The binding site on RdoA, a Ser/Thr protein kinase from Paenibacillus, poses a mixed chemical problem: its helices and loops set aromatic and aliphatic side chains among polar and charged ones, and a nanobody must accommodate them all. Structures and outcomes here are computed, and none has been confirmed by experiment.

Target: MDRLLDECQYSWYAEDIAIQLYYLLYVFGEDSKSERKVQYELFIKHFEQGYTEDGRHMPEGWKDQLGLFLRLREIIVFVGMHQSWDLSQPDDWTRDFLRDSRMRITKGVSLIDEF

Starting nanobody: EVQLVESGGGLVQPGGSLRLSCAASDYTFSISVMGWYRQAPGKGREFVAAILSGGFTNYADSVKGRFTISRDNSKNTVYLQMNSLRAEDTAVYYCAAVPSSDDYYAYWGQGTQVTVSS

Predicted starting complex, target first:
């Protein structure tokens, strides 16, 4: 196992990356969509540089894979907030966050699909 | 519960420097994302900088080149080195953190005042 790369290793730990990216883009900041797009592009450039230094190439379909894990993380957070938070009188940030999350979940898209 | 304690704020002249610190009180969990926001009187809360556990950083355009965020993961502490301070940097600076164990909850500090006198 530890001596060979397999298809799981080619996923480049996409869930762990998506978790960090989710919070960078979805939670921190009340940034505009244009600022979020710039932050996404900087994050991806940073990651690609580290990943390709070993002579690897980004896997085929990498953006779709990342998008799927971002959608999964958004559902997990959305459910977790409804289970653990008092949402009877949400502040403006919480209300807008949940509204936007519900819209993306309903449409079956991630934030990066809107870039 | 994670509690965040900011320090290092104060009064400084234009062109001066300050270093803010924010320590998380519970070391039993790793912190996936830490960051800084600021709020000037009469304005909304504004993103300043964030740092991921892996070291990736992100800055607002208004502070790029002047501010440096860093973290010490062993202490669950984030720092904001603020150089070349300007009057428009005057604000209450808030620390925020997302623990890995509670990925859907962001914790906020109480804030530390930074004042850049004209």

Numbering is sequential along each chain, without an antibody scheme. Mutations are always in the binder, and each mutant is compared with the reference, the best design so far.

## Mutant 1

Problem: What does S53D/Y104L/Y105L, spanning CDR2 and CDR3, do?

Solution: Predicted affinity is about unchanged. L104 keeps the backbone hydrogen bond to target Y23 but leaves G80, while L105 adds target V77 and M81 to its W85 contact. D53 finds no steady partner. Gains and losses may cancel, and the start remains the reference.

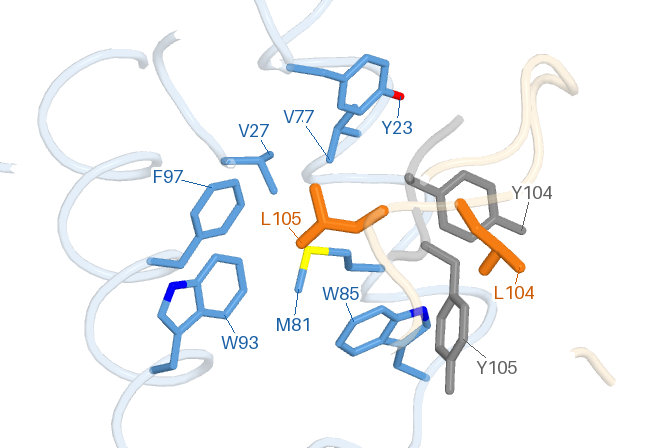
Y104L/Y105L near target Y23, M81 and W85, with old side chains gray, new ones orange and target residues blue. Throughout, dashed lines are the polar contacts of just the one model drawn; the discussion ignores those that don't recur across predictions.

## Mutant 2

Problem: How does A96G in CDR3 fare?

Solution: Predicted affinity holds level. Removing the methyl group nearly ends this position's contact with target F28, but binder W108 now meets that ring, perhaps compensating. The reference stands.

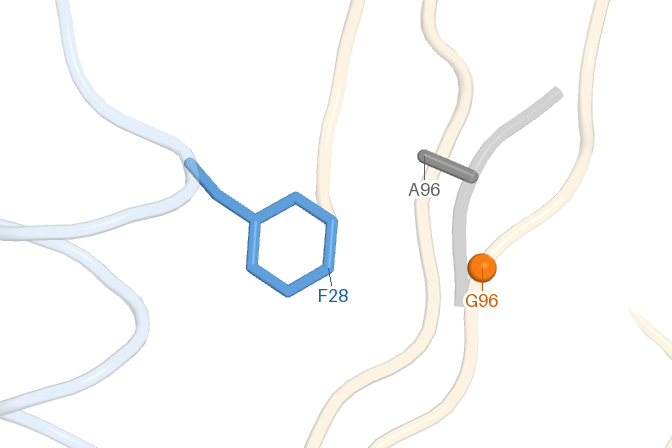
A96G beside target F28.

## Mutant 3

Problem: What follows from F56Y/A97V/Y104F in CDR2 and CDR3?

Solution: There is little change in predicted affinity. Y56 retains its packing and hydrogen-bonds to the target's F43 backbone. F104 adds target V77, while V97 makes no lasting contact. Both aromatic swaps preserve the ring, which may explain the tolerance. None is kept.

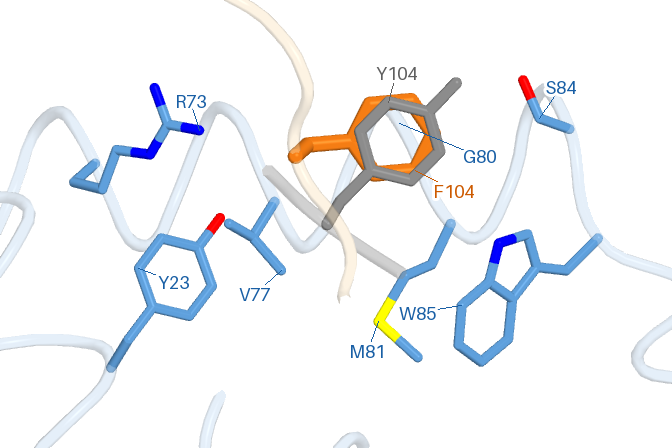
Y104F near target Y23, V77 and G80.

## Mutant 4

Problem: What is the effect of Y104D in CDR3?

Solution: Predicted affinity is lower, and the mutant cannot be placed reliably. Y104 lies against target G80, with its backbone bonded to Y23. Since mutants carrying leucine or phenylalanine here hold level, a short, charged side chain probably suits this nonpolar spot poorly. Y104 stays.

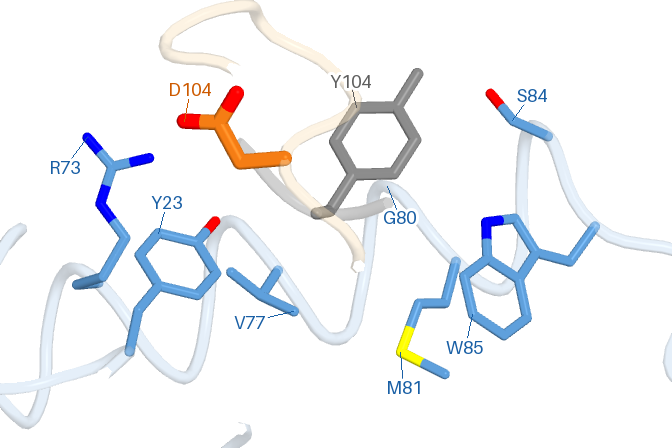
Y104D overlaid on the earlier pose, near target Y23, V77 and G80.

## Mutant 5

Problem: How does L52Q in CDR2 compare?

Solution: It has lower predicted affinity and no dependable pose. L52 rests on target Q20 and F43, and a polar amide plausibly replaces that hydrocarbon surface badly. Leucine is retained.

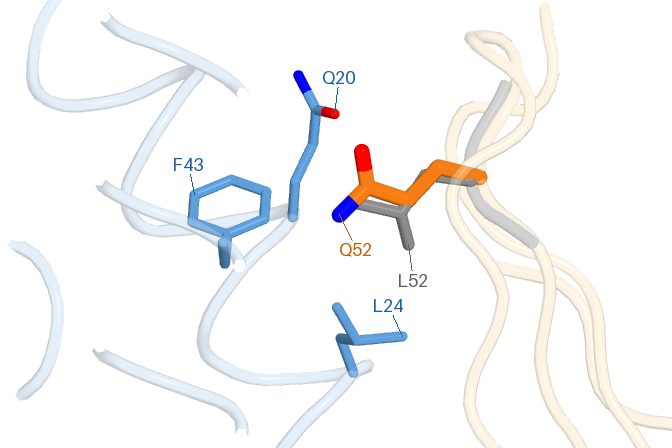
L52Q near target Q20, L24 and F43.

## Mutant 6

Problem: What does F56Y do alone?

Solution: Predicted affinity is essentially the same. The ring still meets target F43 and H46, and gains a hydrogen bond to the F43 backbone while losing L24 and L42. The exchange brings no net benefit, so F56 remains.

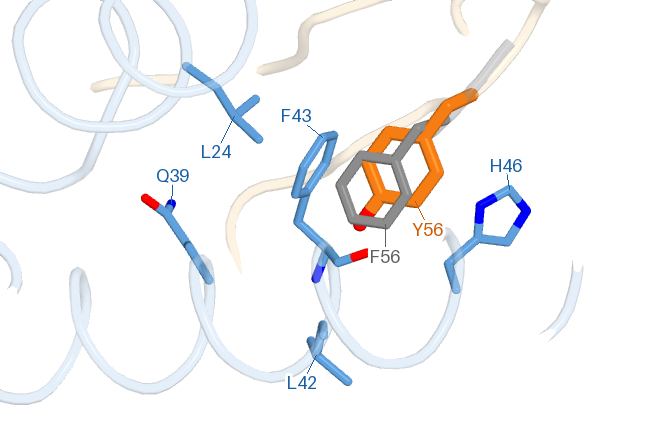
F56Y among target L24, L42, F43 and H46.

## Mutant 7

Problem: What happens with A106W in CDR3?

Solution: Predicted affinity is far higher. Alanine only grazes target V27, whereas tryptophan nestles among Y23, V27, M81, W85, W93 and F97. Its broad indole appears to fill a vacant hydrophobic pocket, outweighing the loss of binder Y37's packing on target F28 and Y104's bond to target Y23. This becomes the reference.

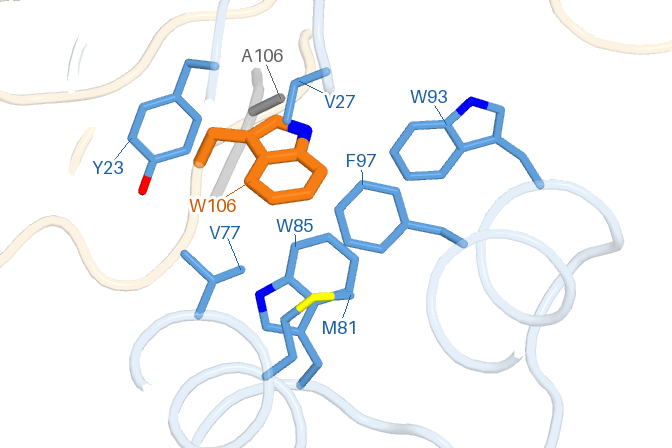
A106W among target Y23, V27, M81, W85, W93 and F97.

## Mutant 8

Problem: What comes of F56N in CDR2?

Solution: The result is lower predicted affinity. Phenylalanine covers target L24, L42, F43 and H46, but asparagine merely brushes the last two. It seems too small and polar for this patch, and is not kept.

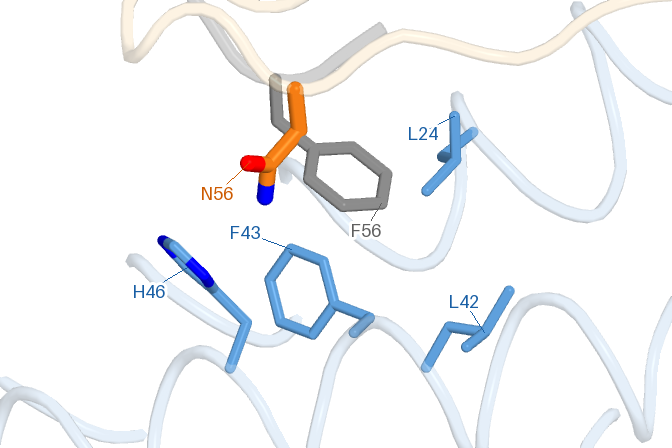
F56N facing target L24, L42, F43 and H46.

## Mutant 9

Problem: How does P99V/Y104P/W106A, all in CDR3, fare?

Solution: Predicted affinity is far lower. Position 99 has no steady contact either way. P104 keeps target I76, loses G80 and gains a backbone bond to Y23. A106 vacates the tryptophan's pocket, the likeliest cause given mutant 7, although this combination does not isolate it. The reference is unchanged.

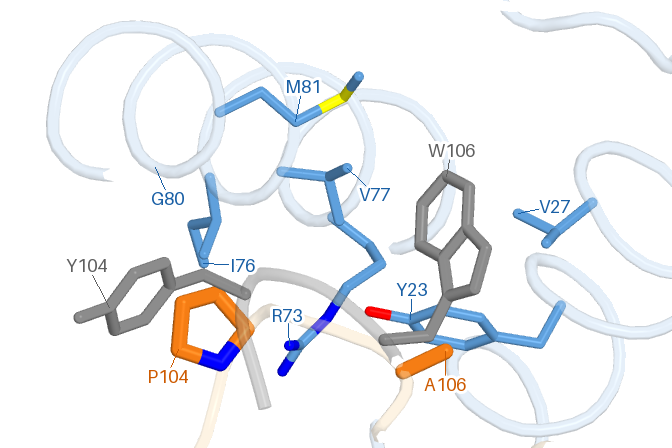
Y104P/W106A near target Y23, V27, I76 and M81.

## Mutant 10

Problem: What does G35R in CDR1 do?

Solution: Predicted affinity ends up much lower, with no trustworthy pose. G35 sits at the edge of contact with target F28, where there is probably no room for a long, charged side chain. Glycine stays.

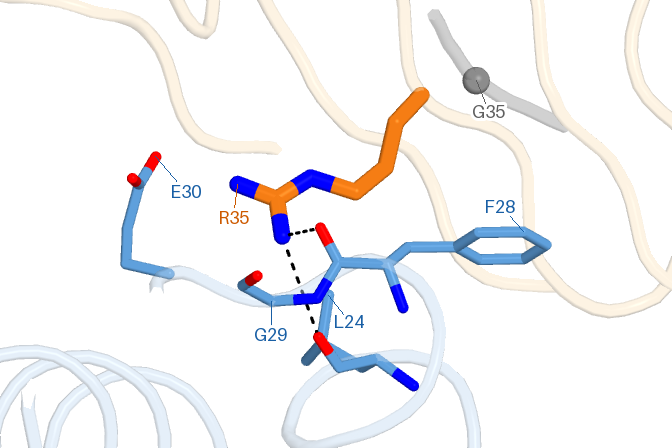
G35R near target L24, F28, G29 and E30.

## Mutant 11

Problem: What is the outcome of N58V in CDR2?

Solution: Predicted affinity is lower. N58 touches target L24 and Q39 and hydrogen-bonds to Q39 and the F28 backbone. Valine's side chain cannot form such bonds and holds no steady contact, suggesting that the amide matters. N58 is retained.

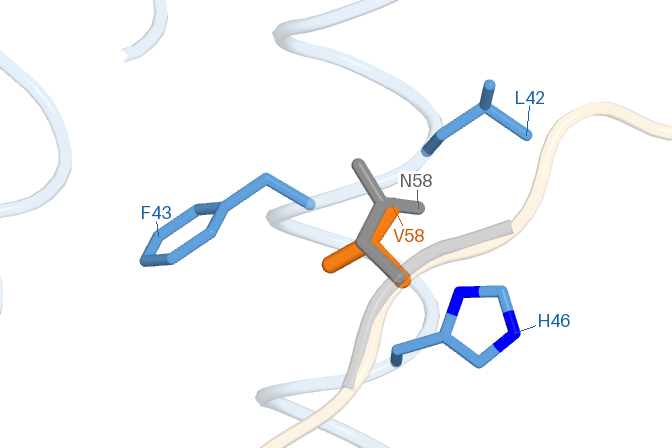
N58V near target L42, F43 and H46, with the old binder overlaid on the new pose.

## Mutant 12

Problem: What does V33A/G55E/S101F, one mutation in each CDR, do?

Solution: Predicted affinity is higher. A33 meets target F28 as valine does, and E55, like glycine, has no steady partner. Unlike serine, F101 reaches target I19, Q20 and Y23, with a backbone bond to R73. This mutant alone cannot apportion the credit. All three mutations enter the reference.

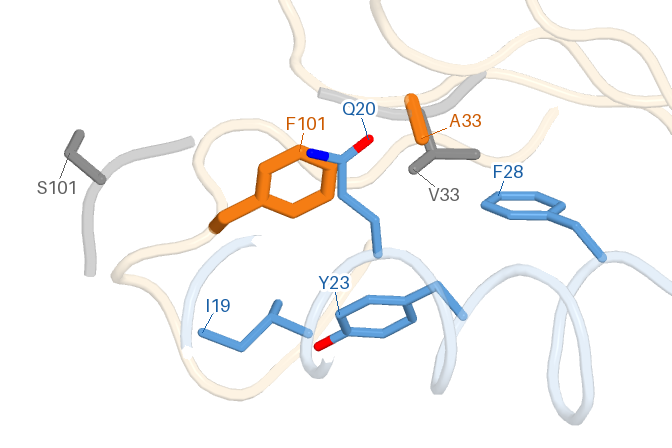
S101F/V33A near target I19, Q20, Y23 and F28, with the old binder overlaid on the new pose.

## Mutant 13

Problem: How does F101T in CDR3 compare?

Solution: It gives higher predicted affinity and becomes the reference. Threonine gives up the phenylalanine's contacts with target I19, Q20, Y23 and R73 without steady replacements. Contacts do not explain the gain, but the ring is evidently dispensable.

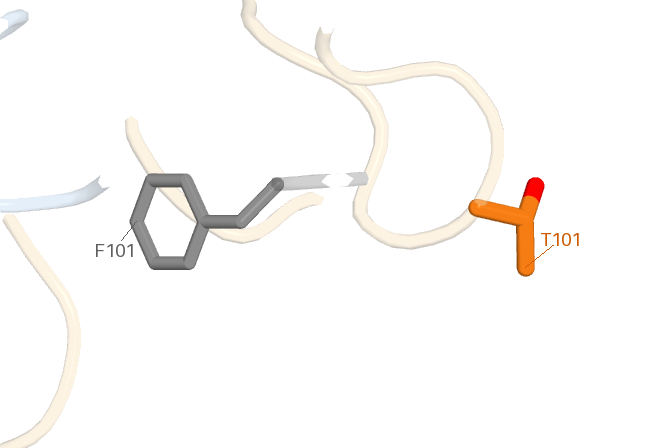
F101T, with the old binder overlaid on the new pose and no target residue close enough to draw.

## Mutant 14

Problem: What follows from F56L in CDR2?

Solution: Predicted affinity is lower. Leucine keeps target F43 but loses L24, L42 and H46. Taken with the tyrosine and asparagine mutants, this suggests that the patch wants an aromatic ring, beyond simple hydrophobicity. F56 stays.

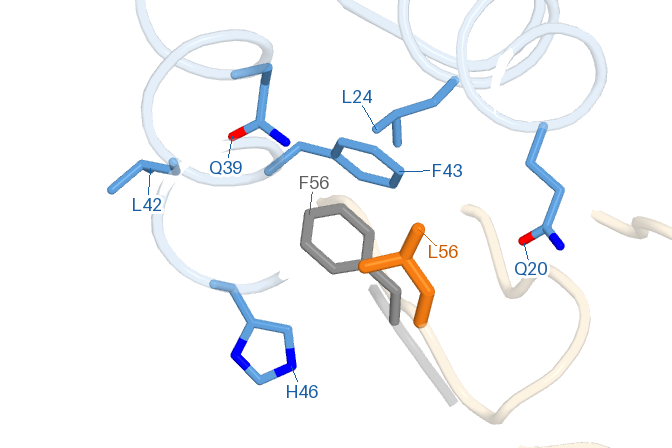
F56L near target L24, L42, F43 and H46.

## Mutant 15

Problem: What is the effect of L52V in CDR2?

Solution: The mutant is far lower in predicted affinity. Valine still touches target L24 but no longer reaches Q20, and a new hydrogen bond from binder E55 to target H46 does not compensate. With glutamine also disfavored, both leucine's reach and its nonpolar character seem important. L52 is kept.

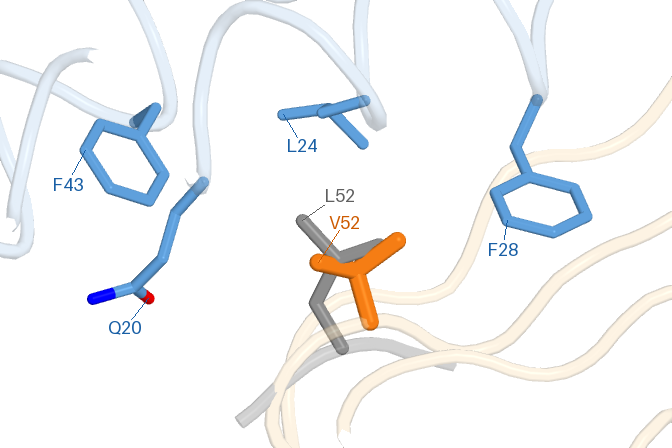
L52V near target Q20, L24 and F43.

## Mutant 16

Problem: What happens with A33V in CDR1?

Solution: Predicted affinity is much lower. Both residues touch target F28, but with valine, binder L52 loses target L24 and binder A60 loses target E30. The extra bulk may shift how the nanobody sits. This reversal isolates position 33 and suggests that V33A contributes to mutant 12's gain. Alanine stays.

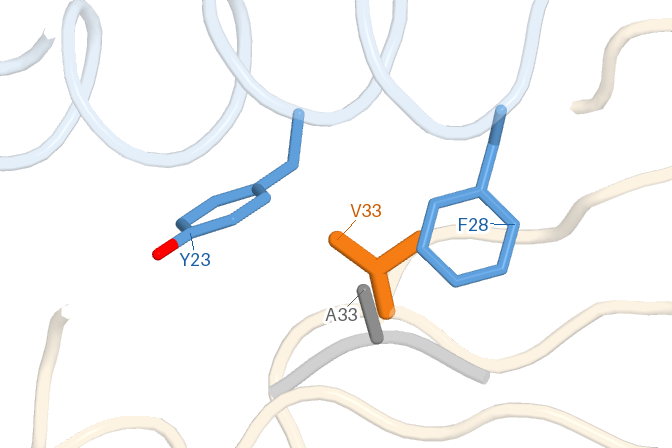
A33V beside target Y23 and F28.

## The resulting design

The best design is mutant 13, carrying V33A/G55E/S101T/A106W. Its modelled interface is confident, and its predicted affinity is far higher than the start's.

Final nanobody: EVQLVESGGGLVQPGGSLRLSCAASDYTFSISAMGWYRQAPGKGREFVAAILSGEFTNYADSVKGRFTISRDNSKNTVYLQMNSLRAEDTAVYYCAAVPSTDDYYWYWGQGTQVTVSS

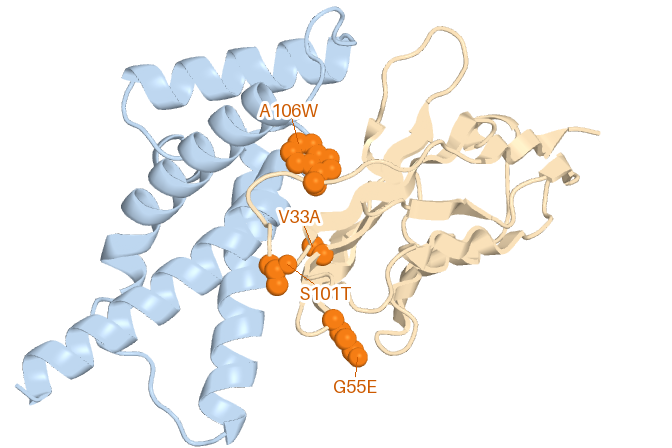
The final complex, target pale blue and binder pale orange, with side chains that differ from the start as orange spheres.

## What the target wants

The predictions favor tryptophan at binder position 106, in the pocket lined by target V27, M81, W85, W93 and F97. In CDR2 they favor an aromatic ring at 56 against target F43 and H46, leucine at 52 against target Q20 and L24, and asparagine at 58 bonding to target Q39 and the F28 backbone. Around target F28, small residues do best: alanine at binder 33 and glycine at 35. Binder D103 forms a salt bridge with target R73 in both the starting and final models, though no mutant tests it.

The predictions disfavor added bulk at 33 or 35, aspartate at 104, a shorter or polar residue at 52, and loss of the ring at 56 or the amide at 58. At 101 they prefer threonine to phenylalanine, so extra contact alone is no guarantee of higher predicted affinity.